# Designing a minibinder against a Sutterella RNA 2',3'-cyclic phosphodiesterase

A methionine in a proline-rich loop marks the binding site on this RNA 2',3'-cyclic phosphodiesterase from Sutterella. Beside the loop runs a helix that mixes nonpolar and charged side chains. A 74-residue minibinder lies across both.

Target sequence: MPRVFAALLLPHDVCDALARDAKAFARIDPLARFTRSTNLHLTLAFVGEISTIDARRLSAALRPLCALTPRDITIGRIGTFDRQRILYAGLSPAESLDPVVNEVRSTITRLGLPLDDKPFRAHITLARDWRRGHPPMTLPARTVPLSGPVLMETVKDPRTGMIRYRQVL

Starting binder sequence: MEEFETPEEVKEKFEKQLKDRNDFFKEQFKKMKENGQDSEENIKLVLEYAKEFFKLLIEDFEKDMKKAEKNKLN

In silico complex, binder last:
């Protein structure tokens, strides 16, 4: 059964720029696991393991919600979730995401699908297993359009164990 | 898709990137002072990050120049 989550995506050039900025942090904490440019995203909601049929139903239901997605959001703040050992890029104004987050979560519930109901905290994960504490700086600020929402499937390469995310169509 | 930069374009890009990166860190130190976050430990940490940001910029310049000089010969 596919393991899925709803996400907003960044322009490819923004993903590349964030991954480049993140390289400086990787050199400082070499045990941290940095997100590849192709895996950078903003999670809106975790769903979990659902049937392929239900994943396609949800993907189709998410498409019209693109009208709620901010086209002018600033990425530049750095934060940490210390307990989870996550280094992340923040977004501002984060409240501009509330309409799309709320409607995505409502849609999942209306379709009778599972939803992790933890509070939404807007972030783009830059690294896992991060141990160096909260950096006392920002990233270079970038104001960018987001795209989606899209439904993403977590796929693990059986040979390498590498994680990538595939859009459910 | 093939990207082609001349050696002069690479040098010009590098000069701009150096200026932008320098201005970025000047602003970071200014904000640290304004926010009361300019402890000796925090300054050393940001300097450590700055060293890595500039090192990566120089590495990118070296790669881009090598590519541009190879394309000039071809």
């Amino acid at each position: 059964m596919p393991r899925v989550f709803a996400a907003l995506l960044l322009p490819h050039d923004v993903c590349d720029a964030l991954a480049r900025d993140a390289k400086a942090f990787a050199r400082i904490d070499p045990l941290a696991r940095f997100t590849r440019s192709t895996n950078l995203h903003l999670t809106l909601a975790f769903v979990g393991e659902i049937s392929t049929i239900d994943a396609r139903r949800l993907s189709a239901a998410l498409r019209p919600l693109c009208a709620l997605t901010p086209r002018d959001i600033t990425i530049g703040r750095i934060g940490t979730f210390d307990r989870q050992r996550i280094l992340y890029a923040g977004l501002s104004p984060a409240e501009s995401l509330d309409p799309v987050v709320n409607e995505v979560r409502s849609t999942i519930t209306r379709l009778g699908l599972p939803l992790d109901d933890k509070p939404f905290r807007a972030h783009i994960t830059l690294a896992r297993d991060w141990r160096r504490g909260h950096p006392p700086m920002t990233l270079p600020a970038r104001t960018v359009p987001l795209s989606g929402p899209v439904l993403m499937e977590t796929v693990k390469d059986p040979r390498t164990g590498m994680i990538r995310y595939r859009q459910v169509l | 898709m093939e990207e082609f930069e001349t050696p002069e374009e690479v040098k010009e890009k590098f000069e701009k990137q150096l200026k932008d990166r320098n201005d970025f860190f000047k602003e970071q130190f200014k904000k640290m002072k304004e926010n009361g976050q300019d402890s000796e430990e925090n300054i050393k940490l940001v300097l450590e990050y700055a060293k890595e940001f500039f090192k990566l910029l120089i590495e990118d310049f070296e790669k881009d120049m090598k590519k541009a000089e190879k394309n000039k010969l071809n």

The binder's first helix meets target residues M137 to P140. Its second helix runs from target P136 along the helical stretch between target I28 and R20.

All structures and effects described here are computational predictions for the interface, not measurements. Each trial makes one substitution in the binder and compares it with the reference, the best design up to that point.

## Trial 1: E59W

Binder E59 forms a salt bridge with target R27. With tryptophan in its place, the binder is predicted to bind less readily. W59 makes no lasting contact with the target, so the substitution probably gives up a charge pair for nothing in return. The starting design remains the reference.

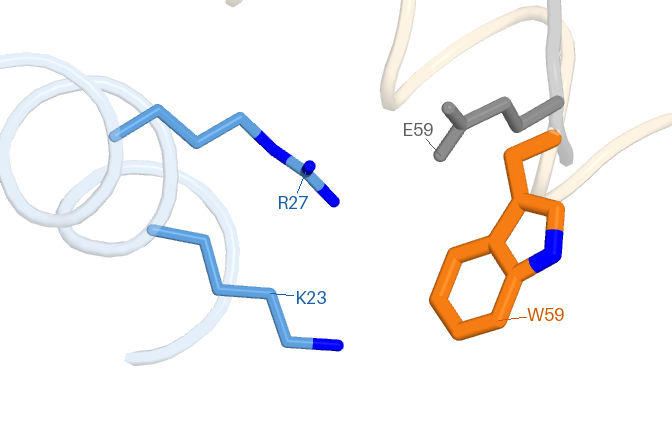
E59W beside target K23 and R27, with the old side chain in gray, the new one in orange and target residues in blue. Only one of the repeated predictions is pictured each time, with dashes for its possible hydrogen bonds; the description keeps to bonds found in a majority of the models.

## Trial 2: L56E

Binder L56 rests against target K23, A24 and R27. The predicted affinity of L56E comes out behind the reference, and the variant has no reliable modelled placement. Although lysine and arginine end in positive charges, their stems are nonpolar, and leucine probably suits those stems and the alanine better than a carboxylate does.

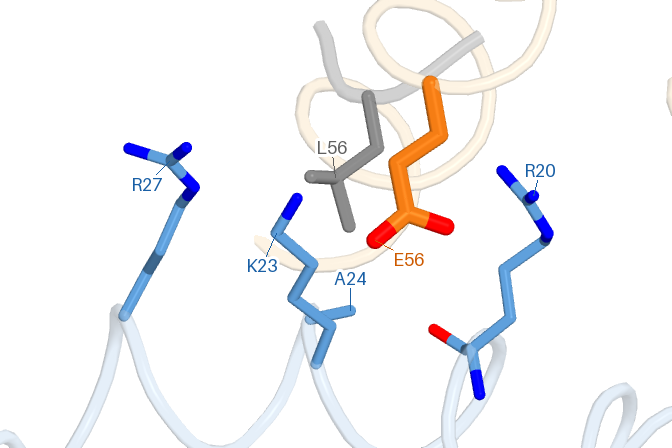
L56E with target R20, K23, A24 and R27.

## Trial 3: L56M

Methionine now replaces the same leucine against target K23, A24 and R27. Predicted binding is essentially unaltered. M56 keeps K23 and R27 and trades A24 for R20, suggesting that a flexible nonpolar chain of similar size can do the same job. Leucine stays in the reference.

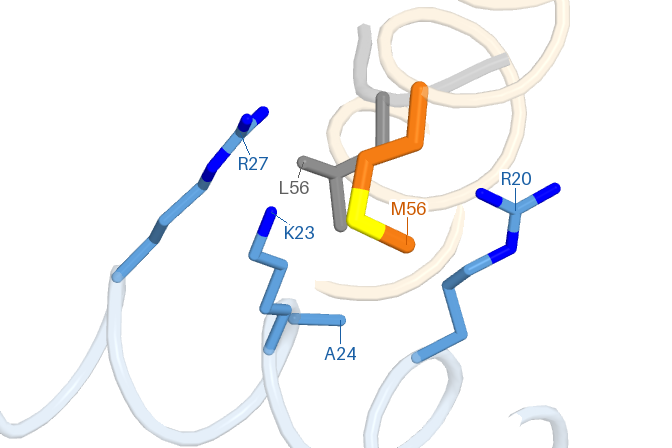
L56M with target R20, K23, A24 and R27.

## Trial 4: E48G

Binder E48 touches target I28 and forms a salt bridge with target R132. The computed affinity of E48G is lower than that of the reference. G48 has no steady hold on the target, and glycine's flexibility may also loosen the binder's helix.

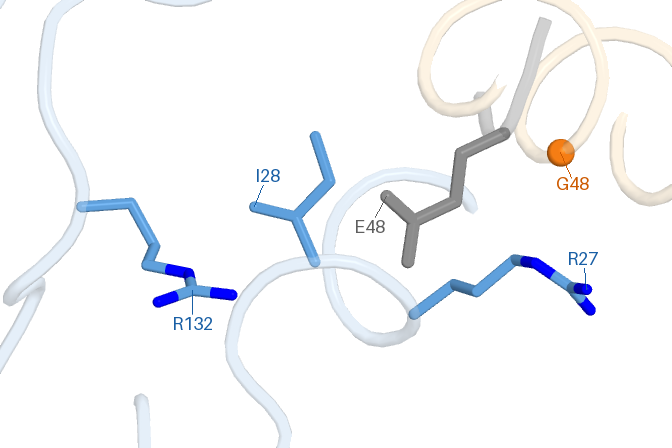
E48G with target R27, I28 and R132.

## Trial 5: L56Y

This substitution puts an aromatic ring where binder L56 meets target K23, A24 and R27. L56Y is predicted to bind worse than the reference. Y56 lies against target R20 alone, while binder E48 picks up a contact with target R27. The ring is probably too bulky for the spot that leucine occupies.

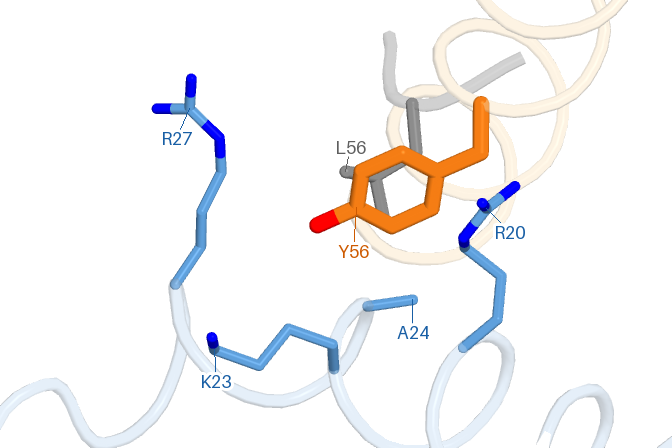
L56Y with target R20, K23, A24 and R27.

## Trial 6: Y49W

Binder Y49 sits between the target's helix and loop, touching F25, I28, P135 and M137. Carrying tryptophan here, the binder is expected to bind far less readily. No dependable bound arrangement emerges, so the cause is uncertain, but the larger indole may not fit this nonpolar hollow.

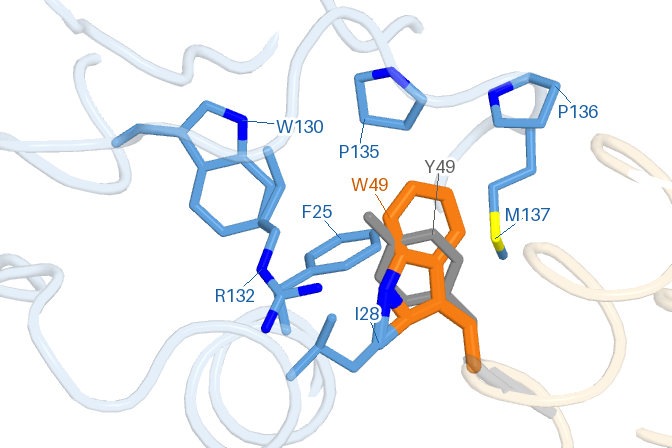
Y49W among target F25, I28, W130, P135 and M137.

## Trial 7: Y49H

Histidine offers a smaller, more polar ring in place of binder Y49 against target F25, I28, P135 and M137. Its predicted affinity falls far behind the reference, again with no trustworthy placement. Since both larger and smaller rings fare badly, the hollow seems to select for tyrosine's particular shape and chemistry.

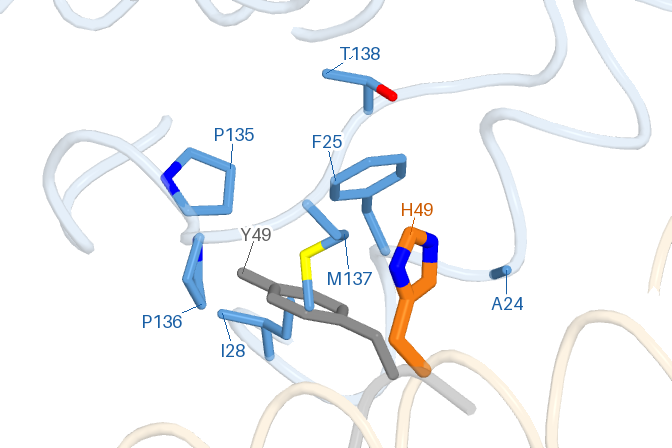
Y49H among target F25, I28, P135 and M137.

## Trial 8: E48P

Proline replaces binder E48, the partner of target I28 and R132. The substitution reduces predicted binding. P48 only grazes I28, and the salt bridge is gone. Contact with target P136 also passes from binder N42 to binder Y49. Proline, like glycine, sits poorly within a helix, so backbone disturbance may matter alongside the lost contacts.

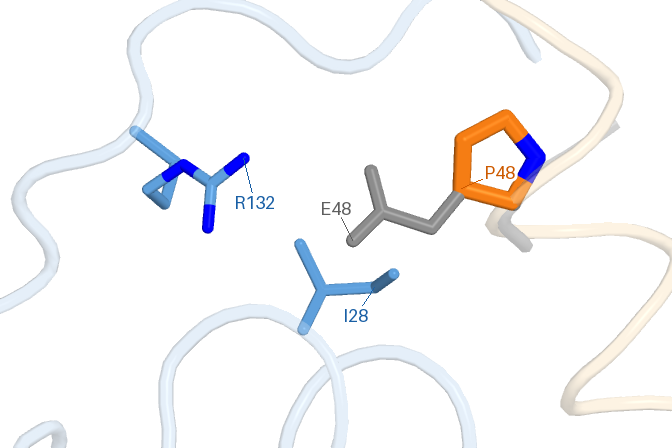
E48P with target I28 and R132.

## Trial 9: F53L

Binder F53 lies against target D21, A24 and M137. The modelled affinity of F53L is lower than that of the reference, and its position on the target is uncertain. Leucine is still nonpolar, but may lack the reach and flat surface to span the target's helix and loop.

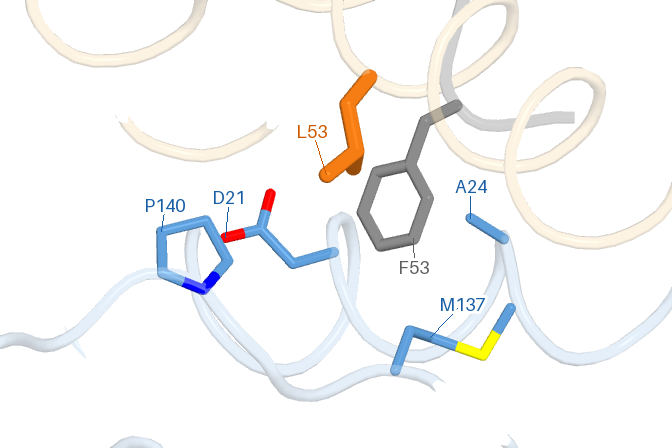
F53L with target D21, A24, M137 and P140.

## Trial 10: Q28M

Binder Q28, in the first helix, hydrogen-bonds to target T138, including its backbone. Against the reference, Q28M is predicted to bind far worse, and no convincing complex forms in the model. Methionine has roughly glutamine's length but lacks its amide, which points to the hydrogen bonding as the important feature.

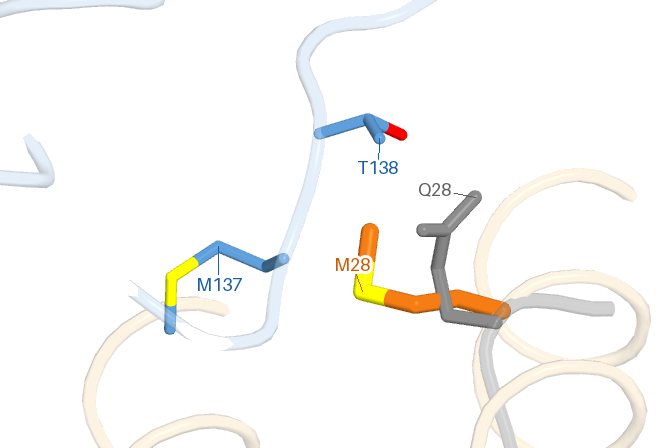
Q28M beside target M137 and T138.

## Trial 11: Q28H

Histidine is next to replace binder Q28 and its hydrogen bonds to target T138. The binder is again expected to bind far less readily, with no reliable placement. Histidine can donate and accept hydrogen bonds, but its ring probably cannot put those groups where glutamine does. Polarity alone appears insufficient.

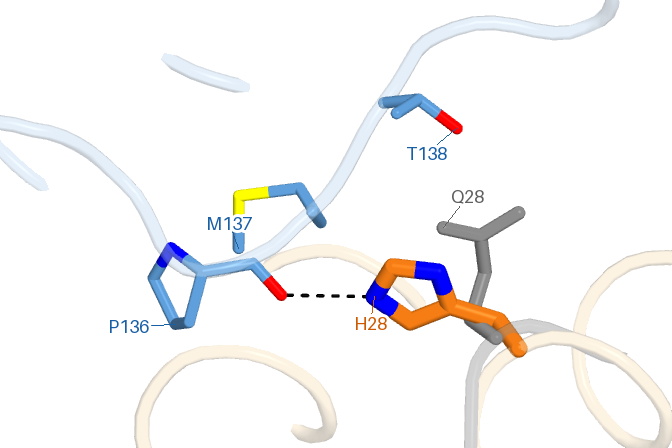
Q28H beside target P136, M137 and T138.

## Trial 12: E52G

Binder E52 presses against target A24, R27 and I28 and forms a salt bridge with R27. The predicted affinity of E52G comes out ahead, and this variant becomes the reference.

G52 only brushes A24 and R27, but its neighbors adjust. Binder E48 gains a backbone hydrogen bond with target R27, and binder K51 settles against that arginine despite their like charges. Binder F25 loses contact with target M137. Removing the side chain plausibly lets the helices fit together more comfortably, outweighing the lost salt bridge.

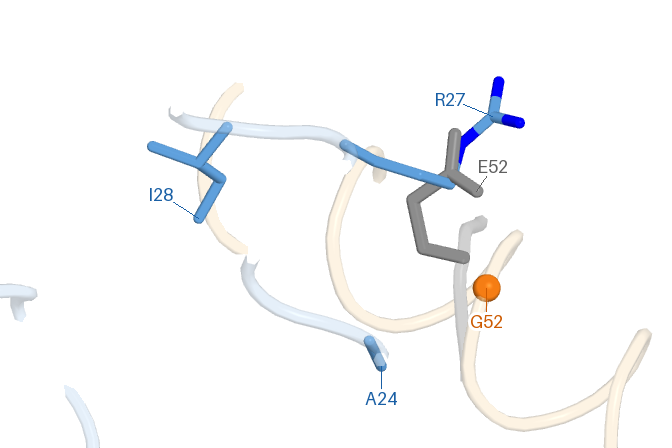
E52G facing target A24, R27 and I28.

## Trial 13: D60L

Binder D60 forms a salt bridge with target R20 at one end of the site. In the E52G background, D60L sharply reduces predicted binding and leaves the bound arrangement in doubt. Leucine cannot pair with arginine's charge, so this salt bridge probably helps anchor the second helix.

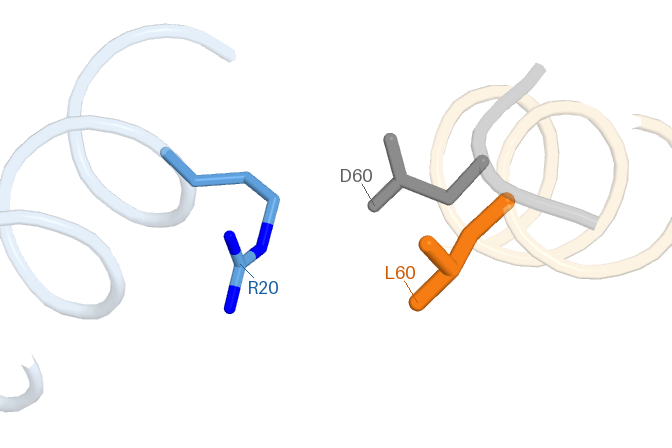
D60L beside target R20.

## Trial 14: L45F

In the current reference, binder L45 touches target I28. The computed affinity of L45F is higher, and the substitution is carried forward with E52G.

F45 reaches target F25, I28, W130, P135, P136 and M137. The broad ring probably fills a nonpolar pocket that leucine only skirts. Elsewhere, binder R21 gains a salt bridge with target D21 and a contact with target P140, though it also approaches the like-charged target R142. Binder E48 loses its backbone hydrogen bond with target R27, and binder F53 leaves target D21 and P140.

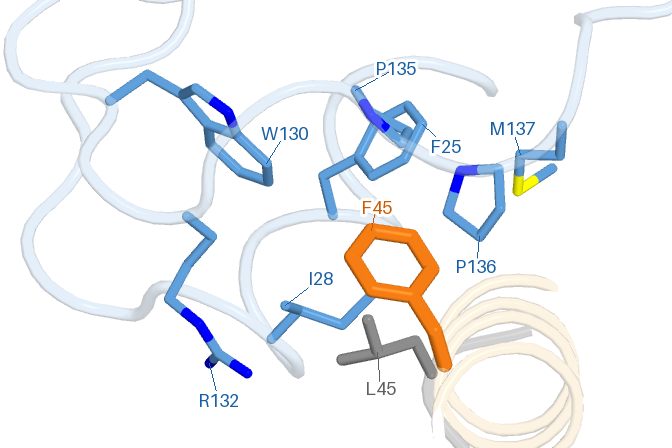
L45F among target F25, I28, W130, P135, P136 and M137.

## Trial 15: G52P

Binder G52 makes only glancing contact with target A24 and R27. G52P is predicted to bind far worse than the reference. P52 sits more fully against both residues and binder F53 regains target D21, but binder R21 loses its salt bridge with D21 and its contact with target P140. Proline likely distorts the helix and restores bulk where there is little room, so glycine stays.

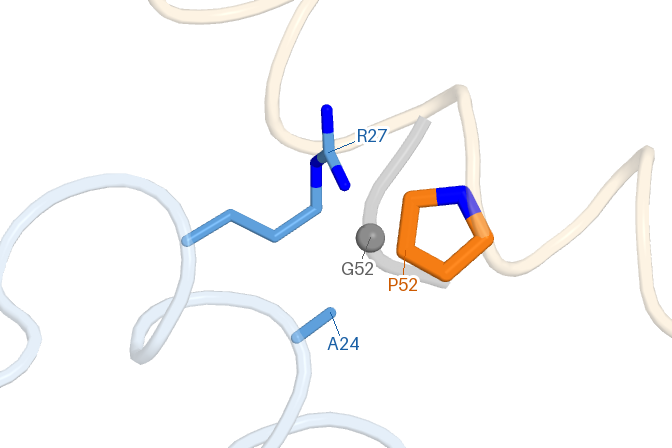
G52P facing target A24 and R27.

## Trial 16: L56V

Binder L56 now rests on target K23 and A24. With valine here, the binder is expected to bind less readily. V56 touches only target R20, which binder F53 no longer contacts. The short, branched side chain probably cannot reach the surface that leucine and methionine cover.

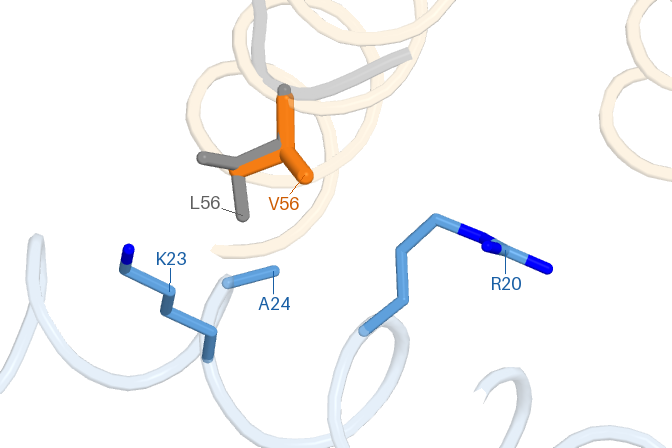
L56V with target R20, K23 and A24.

## Trial 17: E48T

In this reference, binder E48 forms a salt bridge with target R27. The predicted affinity of E48T comes out about even, so glutamate is retained. T48 lies against target R27 and I28, apparently making up for the lost charge pair. The earlier glycine and proline results may therefore reflect poor packing or helix disruption more than a need for charge, although they come from a different background.

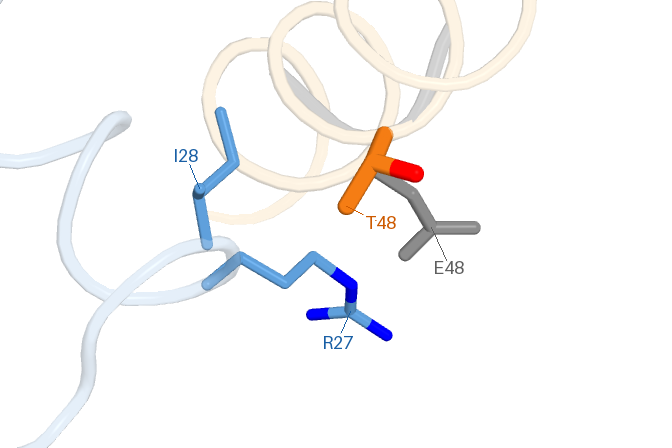
E48T with target R27 and I28.

## The final design

The best design is L45F+E52G, which is predicted to bind far better than the starting binder and has a confidently modelled interface.

Final binder sequence: MEEFETPEEVKEKFEKQLKDRNDFFKEQFKKMKENGQDSEENIKFVLEYAKGFFKLLIEDFEKDMKKAEKNKLN

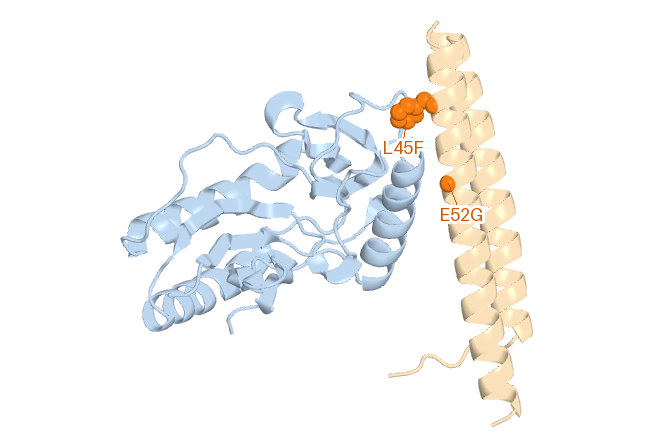
The final complex, with the target in pale blue, the binder in pale orange and the substituted positions 45 and 52 as orange spheres.

## What this target wants from a binder

The predictions favor aromatic side chains between the target's helix and loop. Phenylalanine at binder position 45 fills the pocket around target W130 and M137. Tyrosine at binder 49 covers target A24, F25 and M137 and, in the final model, hydrogen-bonds to the backbone of target D21. Binder 53 prefers phenylalanine to leucine. Binder F24 lies along target M137 to P140, though no trial tests it.

The favored polar anchors are glutamine at binder 28 for target T138 and aspartate at binder 60 for target R20. Glutamate at binder 59 also does better than tryptophan. Along the target's helix, the models prefer glycine at binder 52 and leucine or methionine at binder 56, while binder 48 accepts glutamate or threonine.

The predictions argue against proline at binder 48 or 52, glycine at 48, tryptophan or histidine at 49, and acidic, bulky or short side chains at 56. They also weigh heavily against replacing binder Q28 or D60 with the alternatives tried. Salt bridges need judging individually: the one to target R20 appears valuable, whereas the one from binder 52 is worth giving up, probably for a better fit.